Side-chain edits to a nanobody modelled against citrate lyase holo-[acyl-carrier protein] synthase

The target was citrate lyase holo-[acyl-carrier protein] synthase from Endozoicomonas, possibly represented by a single domain. The modelled site spanned helices, strands and loops, and mixed many charged side chains with several hydrophobic ones.

Target sequence: MSRVTLQDMLQARDWRREQQQRMLKQHGGSLISFTINMPGDVKDCYASRVAFEQGLKAVQTLLGKKDWQCLDTLTERKATGPLALMALAQPDTTVVKQAMIELENEHPLGRLFDLDVLDRDGRILSRKEFGAPVRKCLLCHLDAVICARSQQHDIQQLRTHIHELVMSQQTTVDE

The binder was a 113-residue nanobody with this starting sequence: DVQLVESGGGLVQPGGSLRLSCAASESDFSDYDMAWYRQGPGEQRELVAVIKKNGITDYADSVKGRFTISRDNAKNMVYLLMSNLRPEDTAVYYCNRLDGGPWGQGTQVTVSS

Predicted complex (target, then binder):
């Protein structure tokens, strides 16, 4: 698996912003931007690929249940990690963001999902507006930013835990 | 408007440490990925460290193991703990959102030999 640099990630983010603006200009509704939270400099790995496919399926299922028409989808699977952009006919970004927050909270791999919702002006909607709890660490009960600041877990611990979590979801069938 | 105020710079000997602070005025600070940049004499501004809104950090190879970025969302603060400083770390340091925005005045770090 390829290591990526900080410059590679910045270029990937700049490219993503360009695609977001293009799709918002073309479709004019809400835009979902989905990436995987993967610590360390190997962003494209088995765990991130599995989490992405499960998250994408979960989002698509949710859009179907809400009867929110998806007008356009862009997916990329690069060394900088997977990305999906989904343009929706639903113009009310508030209800879309609420649904994405709930998905992040409820899905077994939801802690790995980064689901942003952009309005037609390209503004990312805030979790604070929805009273959402702060993001928690993958390994403990601390807030994610506090855990990272205190260095409670090294990168290998986080990556090993993520791999184990993903493997447990591969063998579990919810029927 | 977003206001970003950097502080904590100064003159330090090689091997020394400094802690930089960045105060943000924006109420939705917790929704943004934040970064530290630096610009050395006669050089272009370069990205040094990133802290994502979920706490995941990334670093330029030149500072890995020596610098630690952190954030305090309750106080709208971003920090850069710099240790084992070298003369090549001499620069004006700026914080900003990773996706860009207006630049502050920065804070000067000088590592004297």
């Amino acid at each position: 698996m390829s290591r990526v640099t900080l410059q590679d990630m910045l270029q990937a983010r700049d490219w993503r912003r360009e695609q977001q603006q293009r799709m918002l200009k073309q479709h004019g509704g809400s835009l979902i931007s989905f990436t995987i939270n993967m610590p360390g400099d190997v962003k494209d790995c088995y765990a991130s690929r599995v989490a992405f496919e499960q998250g994408l399926k979960a989002v698509q299922t949710l859009l179907g249940k809400k009867d929110w028409q998806c007008l356009d989808t862009l997916t990329e699977r690069k060394a900088t990690g997977p990305l999906a952009l989904m343009a929706l006919a639903q113009p009310d970004t508030t209800v879309v963001k609420q649904a994405m927050i709930e998905l992040e909270n409820e899905h077994p791999l939801g802690r790995l999902f980064d689901l942003d919702v952009l309005d037609r002006d390209g503004r990312i909607l805030s979790r604070k507006e929805f009273g959402a709890p702060v993001r928690k660490c993958l390994l403990c009960h601390l807030d994610a930013v506090i855990c990272a600041r205190s260095q409670q877990h090294d990168i290998q611990q986080l990556r090993t835990h993520i791999h184990e979590l993903v493997m447990s979801q591969q063998t579990t069938v919810d029927e | 408007d977003v206001q970003l105020v950097e502080s904590g710079g100064g003159l330090v000997q090689p091997g020394g440490s400094l802690r930089l602070s960045c105060a943000a005025s924006e109420s939705d600070f917790s929704d943004y990925d934040m970064a530290w940049y630096r610009q050395g004499p006669g050089e272009q501004r370069e990205l040094v460290a990133v802290i994502k809104k979920n706490g995941i950090t990334d670093y330029a190879d030149s500072v890995k193991g020596r610098f630690t970025i952190s954030r305090d969302n309750a106080k709208n603060m971003v920090y850069l703990l710099m240790s084992n400083l070298r003369p090549e770390d001499t620069a004006v340091y700026y914080c900003n959102r990773l996706d860009g925005g207006p630049w502050g005045q920065g804070t000067q770090v000088t590592v004297s030999s």

Nothing here was measured, and every structure and outcome was a computed prediction. Residues were numbered sequentially along each chain, without an antibody numbering scheme. A script chose the edits and applied them to the best design so far, called the template.

The first variant carried D99G in CDR3, where the binder's Asp99 had rested against target Arg17 and hydrogen-bonded to it through the backbone. Engagement with the target was predicted to intensify, and the variant became the template. Gly99 only grazed target Leu10 and Arg13, but binder Asn54 now packed against target Asn37, while the binder's Arg71 backbone and Asp72 gained contacts with target Arg149. The flexibility of glycine may have let the rest of the binder settle more closely.

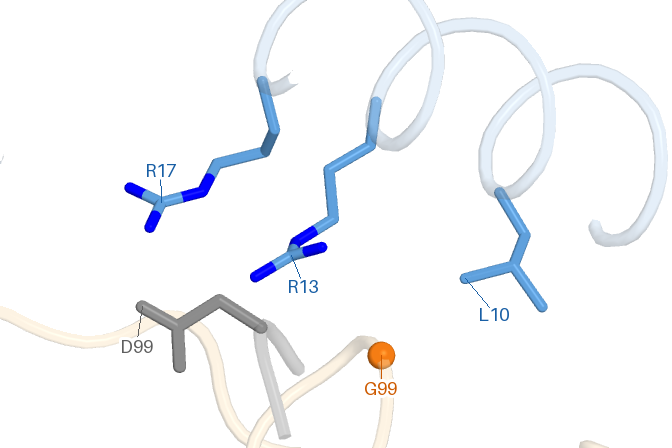
D99G, with the old side chain in gray, the new residue in orange and target Leu10, Arg13 and Arg17 in blue. These views use one predicted model apiece and draw its polar contacts as dashes; a bond that most other predictions lack is treated as absent in the text.

D28K reversed the charge of the binder's Asp28, a CDR1 residue with no lasting target contact. The variant was predicted to bind far worse and was set aside. No reliable placement on the target emerged. The nearby target surface included Arg123 and Lys128, so extra positive charge, with nothing added to offset it, may have been repelled.

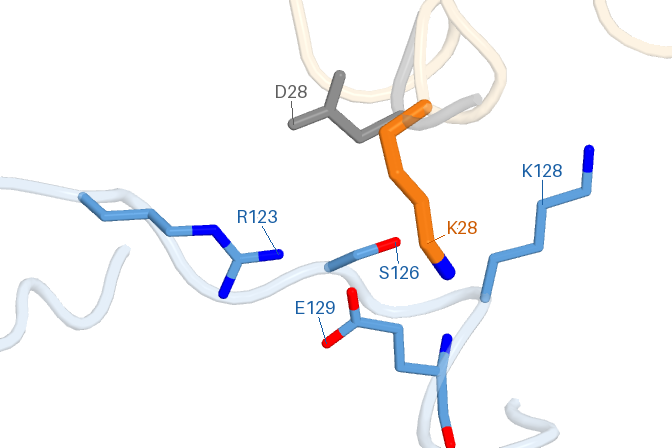
D28K laid onto the template's pose, with target Arg123, Ser126, Lys128 and Glu129.

D31W replaced the binder's Asp31, which had hydrogen-bonded to target Ser126 and the backbone of target Arg127. Carrying this edit, the modelled complex appeared far less stable than the template's. Its geometry was left uncertain. A bulky indole probably could not substitute for a small carboxylate that accepted hydrogen bonds at close range.

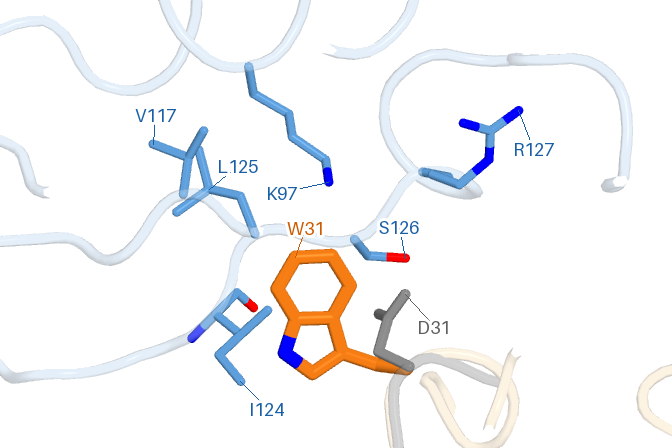
D31W superimposed on the template's pose, with target Ile124, Ser126 and Arg127 among the residues drawn.

In CDR2, I56D changed the binder's Ile56, which had lain against target Asn37 and Pro39. This was computed to be a strongly affinity-reducing change. The model offered no dependable pose. Aspartate presumably removed useful nonpolar packing and brought a charge that was costly to withdraw from water beside a proline ring.

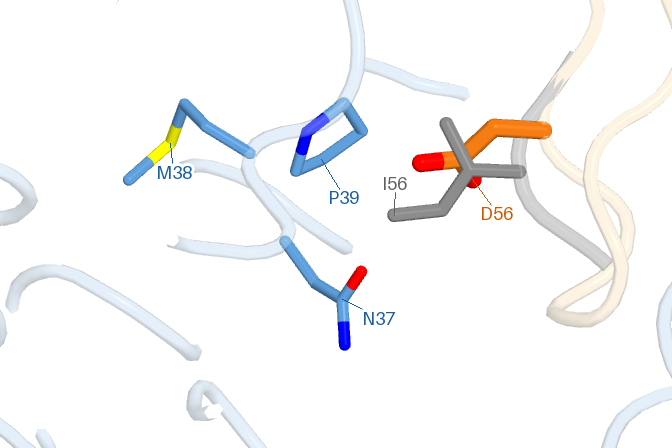
I56D beside target Asn37, Met38 and Pro39.

Y59W enlarged the binder's Tyr59, which had only brushed target Leu6. Predicted engagement faded, and tyrosine was kept. Trp59 reached target Ile155 and binder Asp58 gained a hydrogen bond to the backbone of target Gly40, but the backbone bond from binder Arg71 to target Arg149 disappeared. The larger ring may have shifted the binder at a cost that its new contacts did not repay.

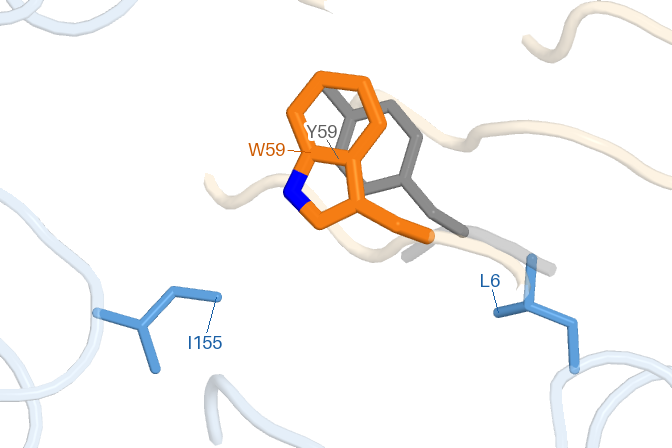
Y59W with target Leu6 and Ile155.

G55K and L98Y were made together. The binder's Gly55 had lightly touched target Ala144, Val145 and Ala148, while its Leu98 had packed against target Leu10 and Arg13, with a backbone hydrogen bond to the latter. The variant was expected to bind much more weakly, and it could not be placed with confidence. Either larger side chain might have crowded a target helix, but their effects could not be separated.

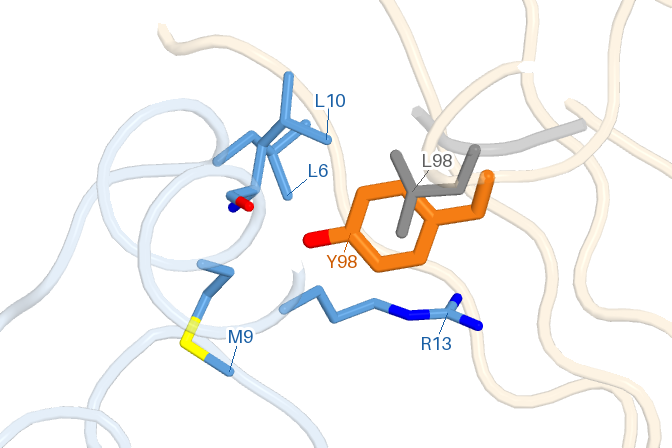
The L98Y edit with target Leu6, Met9, Leu10 and Arg13.

K53F put an aromatic ring in place of the binder's Lys53, which had formed salt bridges with target Asp114 and Asp116. With this edit, the computed complex appeared far less stable than the template's and had no well-defined pose. The likely cause was that these acidic strand residues lost their positive partner, a role phenylalanine could not fill.

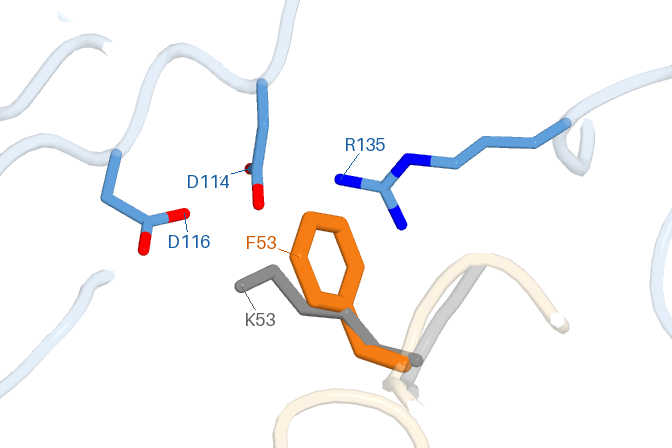
K53F laid onto the template's pose, with target Asp114, Asp116 and Arg135.

The next variant combined D28K with S30D. The binder's Asp28 had lacked a steady partner, and its Ser30 had made only glancing contact with target Lys128. The pair was predicted to enhance affinity, and both edits entered the template. Asp30 formed a salt bridge with target Lys128, Lys28 hydrogen-bonded to the backbone of target Ile124, and binder Tyr32 settled against that isoleucine, although binder Asp72 lost its packing against target Arg149. Since D28K alone had fared badly on the same template, Asp30 seemed to make the lysine acceptable, perhaps by restoring negative charge where the target could pair with it. S30D was not tried alone, so the value of Lys28 itself remained unknown.

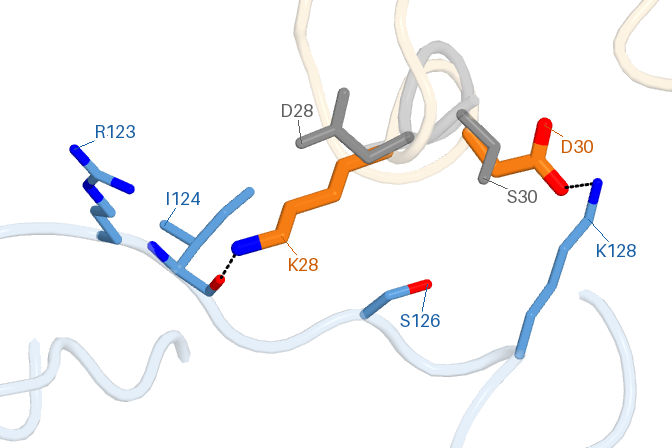
D28K and S30D with target Arg123, Ile124, Ser126 and Lys128.

I56N and L98I altered two hydrophobic binder residues, Ile56 against target Asn37 and Pro39, and Leu98 against target Leu10 and Arg13. Engagement was predicted to fade sharply, and no trustworthy pose was found. A polar residue at position 56 may have been unwelcome, as with I56D, though the different branching of isoleucine at 98 could also have contributed.

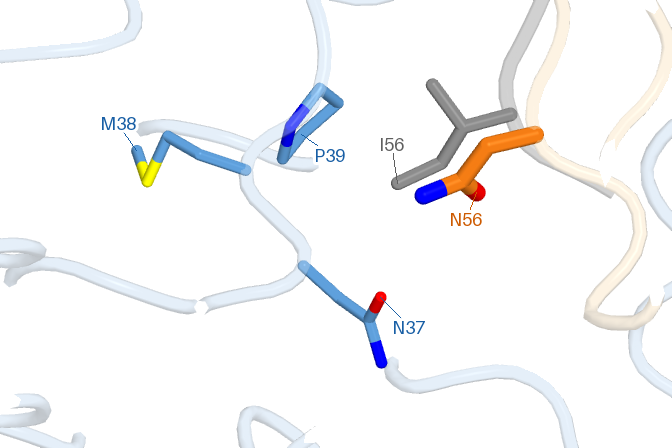
The I56N edit with target Asn37, Met38 and Pro39.

N54H exchanged the binder's Asn54, which had touched and hydrogen-bonded to target Asn37. The variant was predicted to bind about equally well, and the template was unchanged. His54 kept those contacts, added a hydrogen bond to target Arg135 and packed against target Asp114 and Arg135, while binder Ile56 reached target Met38. Histidine apparently served the same polar role as asparagine, but the contacts did not explain why its additions brought no gain.

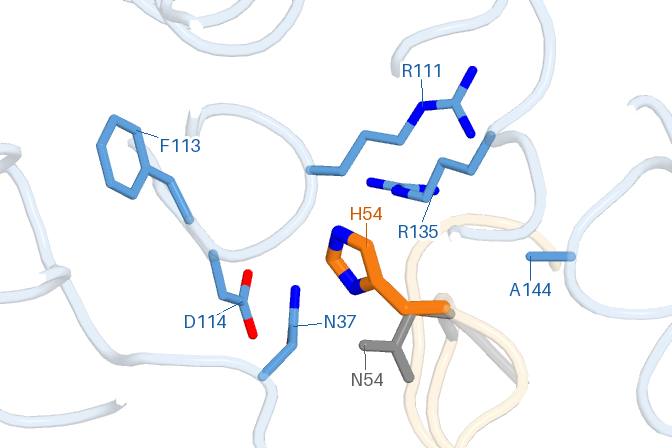
N54H with nearby target residues, including Asn37, Asp114 and Arg135.

Y32R replaced the binder's Tyr32, which had leaned on target Ile124. Carrying the arginine, the modelled complex appeared much less stable than the template's, and its arrangement was unresolved. An aromatic ring probably suited the isoleucine better than a flexible, positive side chain did, particularly in a region already rich in basic target residues.

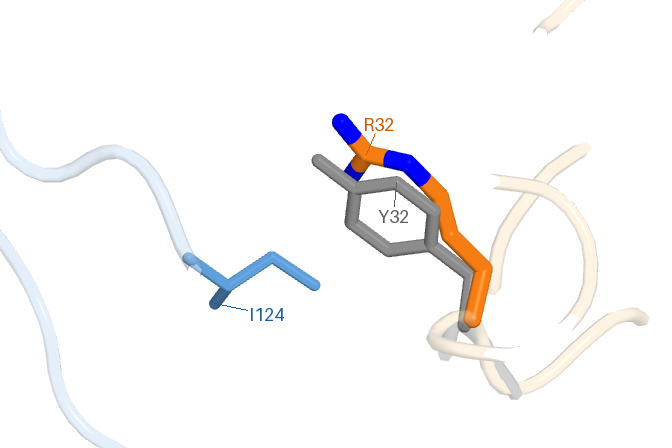
Y32R superimposed on the template's pose, with target Ile124.

D58N removed the charge from the binder's Asp58, which had formed a salt bridge with target Lys43. The edit was computed to be affinity-enhancing and was carried into the template. Asn58 hydrogen-bonded to target Asp41, Lys43 and the Gly40 backbone and lay against target Met9, while binder Ile56 gained contact with target Met38. An amide can both donate and accept hydrogen bonds, which plausibly suited a loop bearing both charges. A carboxylate could attract target Lys43 only while risking repulsion from target Asp41.

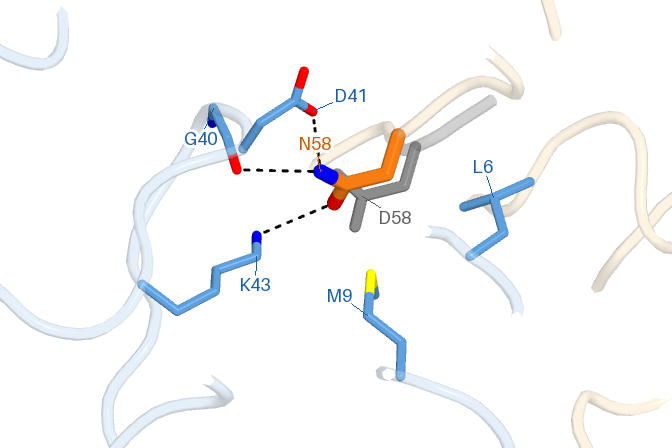
D58N with target Leu6, Met9, Gly40, Asp41 and Lys43.

K52I changed the binder's Lys52, a CDR2 residue without a persistent target contact. Predicted engagement fell steeply, and the variant had no reliable pose. The contacts did not account for this. One possibility was that a beta-branched residue distorted the loop presenting binder Lys53 and Asn54.

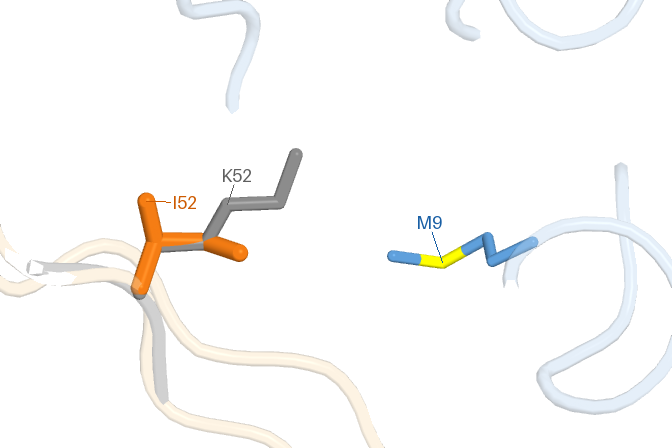
K52I laid onto the template's pose, with target Met9.

N58P substituted proline for the binder's Asn58, the partner of target Met9, Gly40, Asp41 and Lys43. The variant was expected to bind far worse, and its position on the target was uncertain. Proline's side chain cannot form hydrogen bonds and its ring constrains the backbone, so it probably removed the polar network and may also have deformed the binder locally.

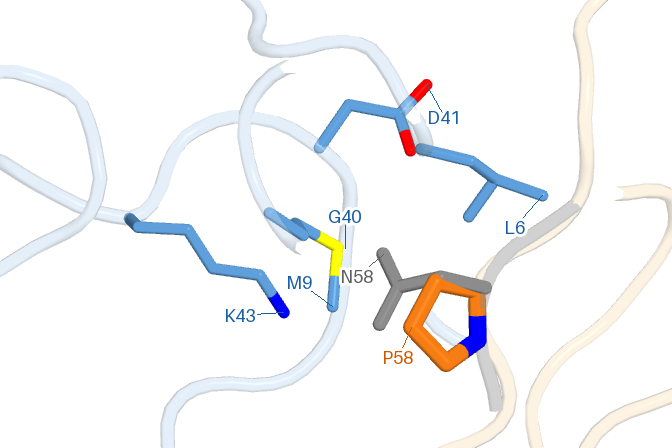
N58P superimposed on the template's pose, with target Leu6, Met9, Gly40, Asp41 and Lys43.

Y32R was then paired with L98I. In the template, binder Tyr32 had contacted target Ile124, and binder Leu98 had met target Arg13 through packing and a backbone hydrogen bond. With both edits, the computed complex appeared far less stable, and no convincing pose was obtained. Y32R had been damaging alone on the previous template and may have sufficed here, leaving the effect of L98I undetermined.

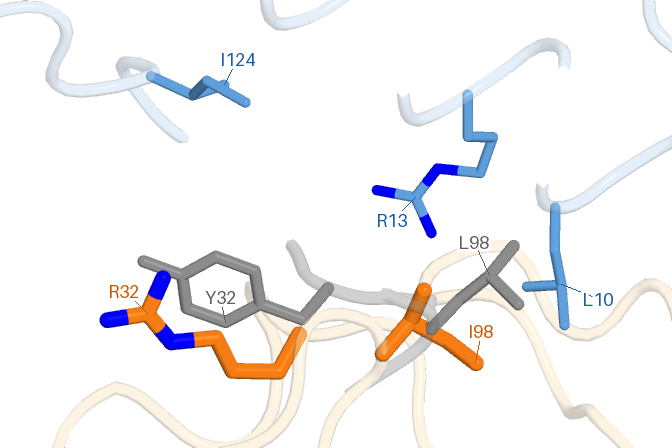
L98I and Y32R with target Leu10, Arg13 and Ile124.

D31E lengthened the binder's Asp31, which by then had a salt bridge with target Arg135 as well as its hydrogen bonds to target Ser126 and the Arg127 backbone. The change was predicted to be roughly affinity-neutral, and aspartate was retained. Glu31 kept the salt bridge and the backbone bond and packed against target Ile124 and Ser126, but it lost the hydrogen bond to the serine and approached the like charge of target Asp116. Set beside D31W, this suggested that the carboxylate mattered more than its exact reach.

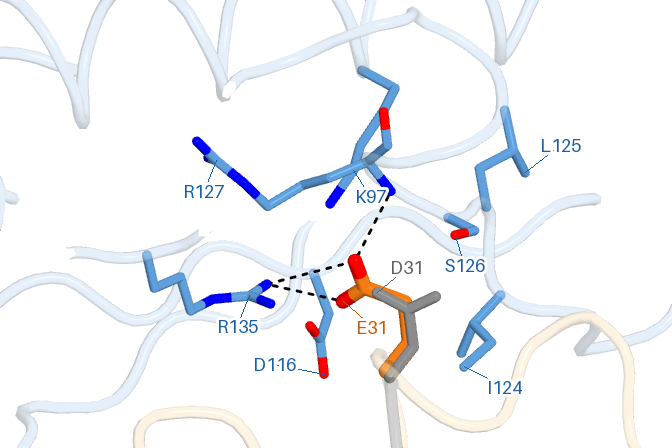
D31E with surrounding target residues, including Asp116, Ile124, Ser126, Arg127 and Arg135.

N58E placed an acid at the binder's Asn58, which had touched target Met9 and hydrogen-bonded to target Gly40, Asp41 and Lys43. Engagement was predicted to weaken, and the edit was dropped. Glu58 made only a salt bridge with target Lys43, and binder Ile56 lost contact with target Met38. This resembled the earlier aspartate and supported the inference that a neutral amide fitted this loop better than an acid.

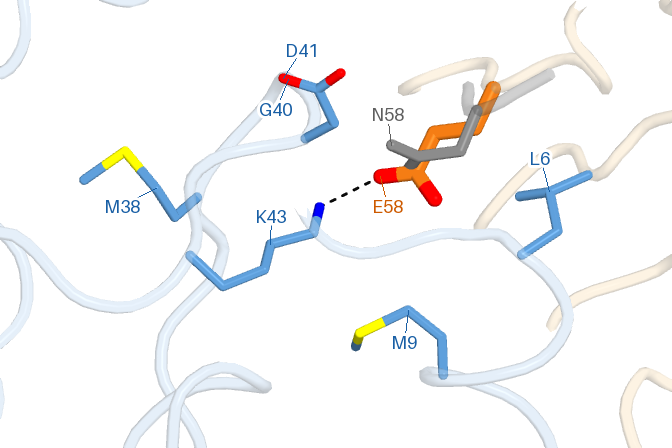
N58E with target Leu6, Met9, Met38, Gly40, Asp41 and Lys43.

The best design overall carried D28K, S30D, D58N and D99G. It was predicted to bind far better than the starting nanobody, and its interface was modelled with confidence.

Final sequence: DVQLVESGGGLVQPGGSLRLSCAASESKFDDYDMAWYRQGPGEQRELVAVIKKNGITNYADSVKGRFTISRDNAKNMVYLLMSNLRPEDTAVYYCNRLGGGPWGQGTQVTVSS

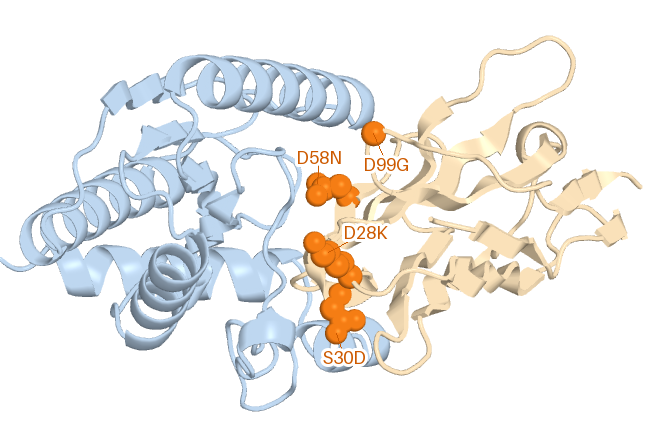
The whole final complex, with the target in pale blue, the binder in pale orange and the side chains that differ from the start as orange spheres.

Taken together, the predictions favored a binder that matched the target's mixed charges locally. In CDR2, this meant lysine at 53 against target Asp114 and Asp116, asparagine or histidine at 54 beside target Asn37, a hydrophobic isoleucine at 56 over target Met38 and Pro39, and a neutral amide at 58 for the target loop from Gly40 to Lys43. In CDR1, they favored Asp30 facing target Lys128, in company with binder Lys28, along with either acid at 31 near target Arg127 and Arg135, and tyrosine at 32 against target Ile124. In CDR3, glycine was preferred to aspartate at 99, and Leu98 stayed against target Arg13, though it was never edited alone. The framework also contributed, in contacts no variant tested: binder Leu47 met target Leu6, binder Asp61 and Lys64 paired with target Arg3 and Asp41, and binder residues 70 to 72 lay along the target helix bearing Val145 and Arg149.

On the binder, the predictions disfavored tryptophan at 31 or 59, arginine at 32, phenylalanine at 53, aspartate and possibly other polar residues at 56, an acid or proline at 58, and Lys28 without Asp30. They also favored keeping Lys52 over isoleucine, a reminder that a residue with no steady target contact was not necessarily free to change.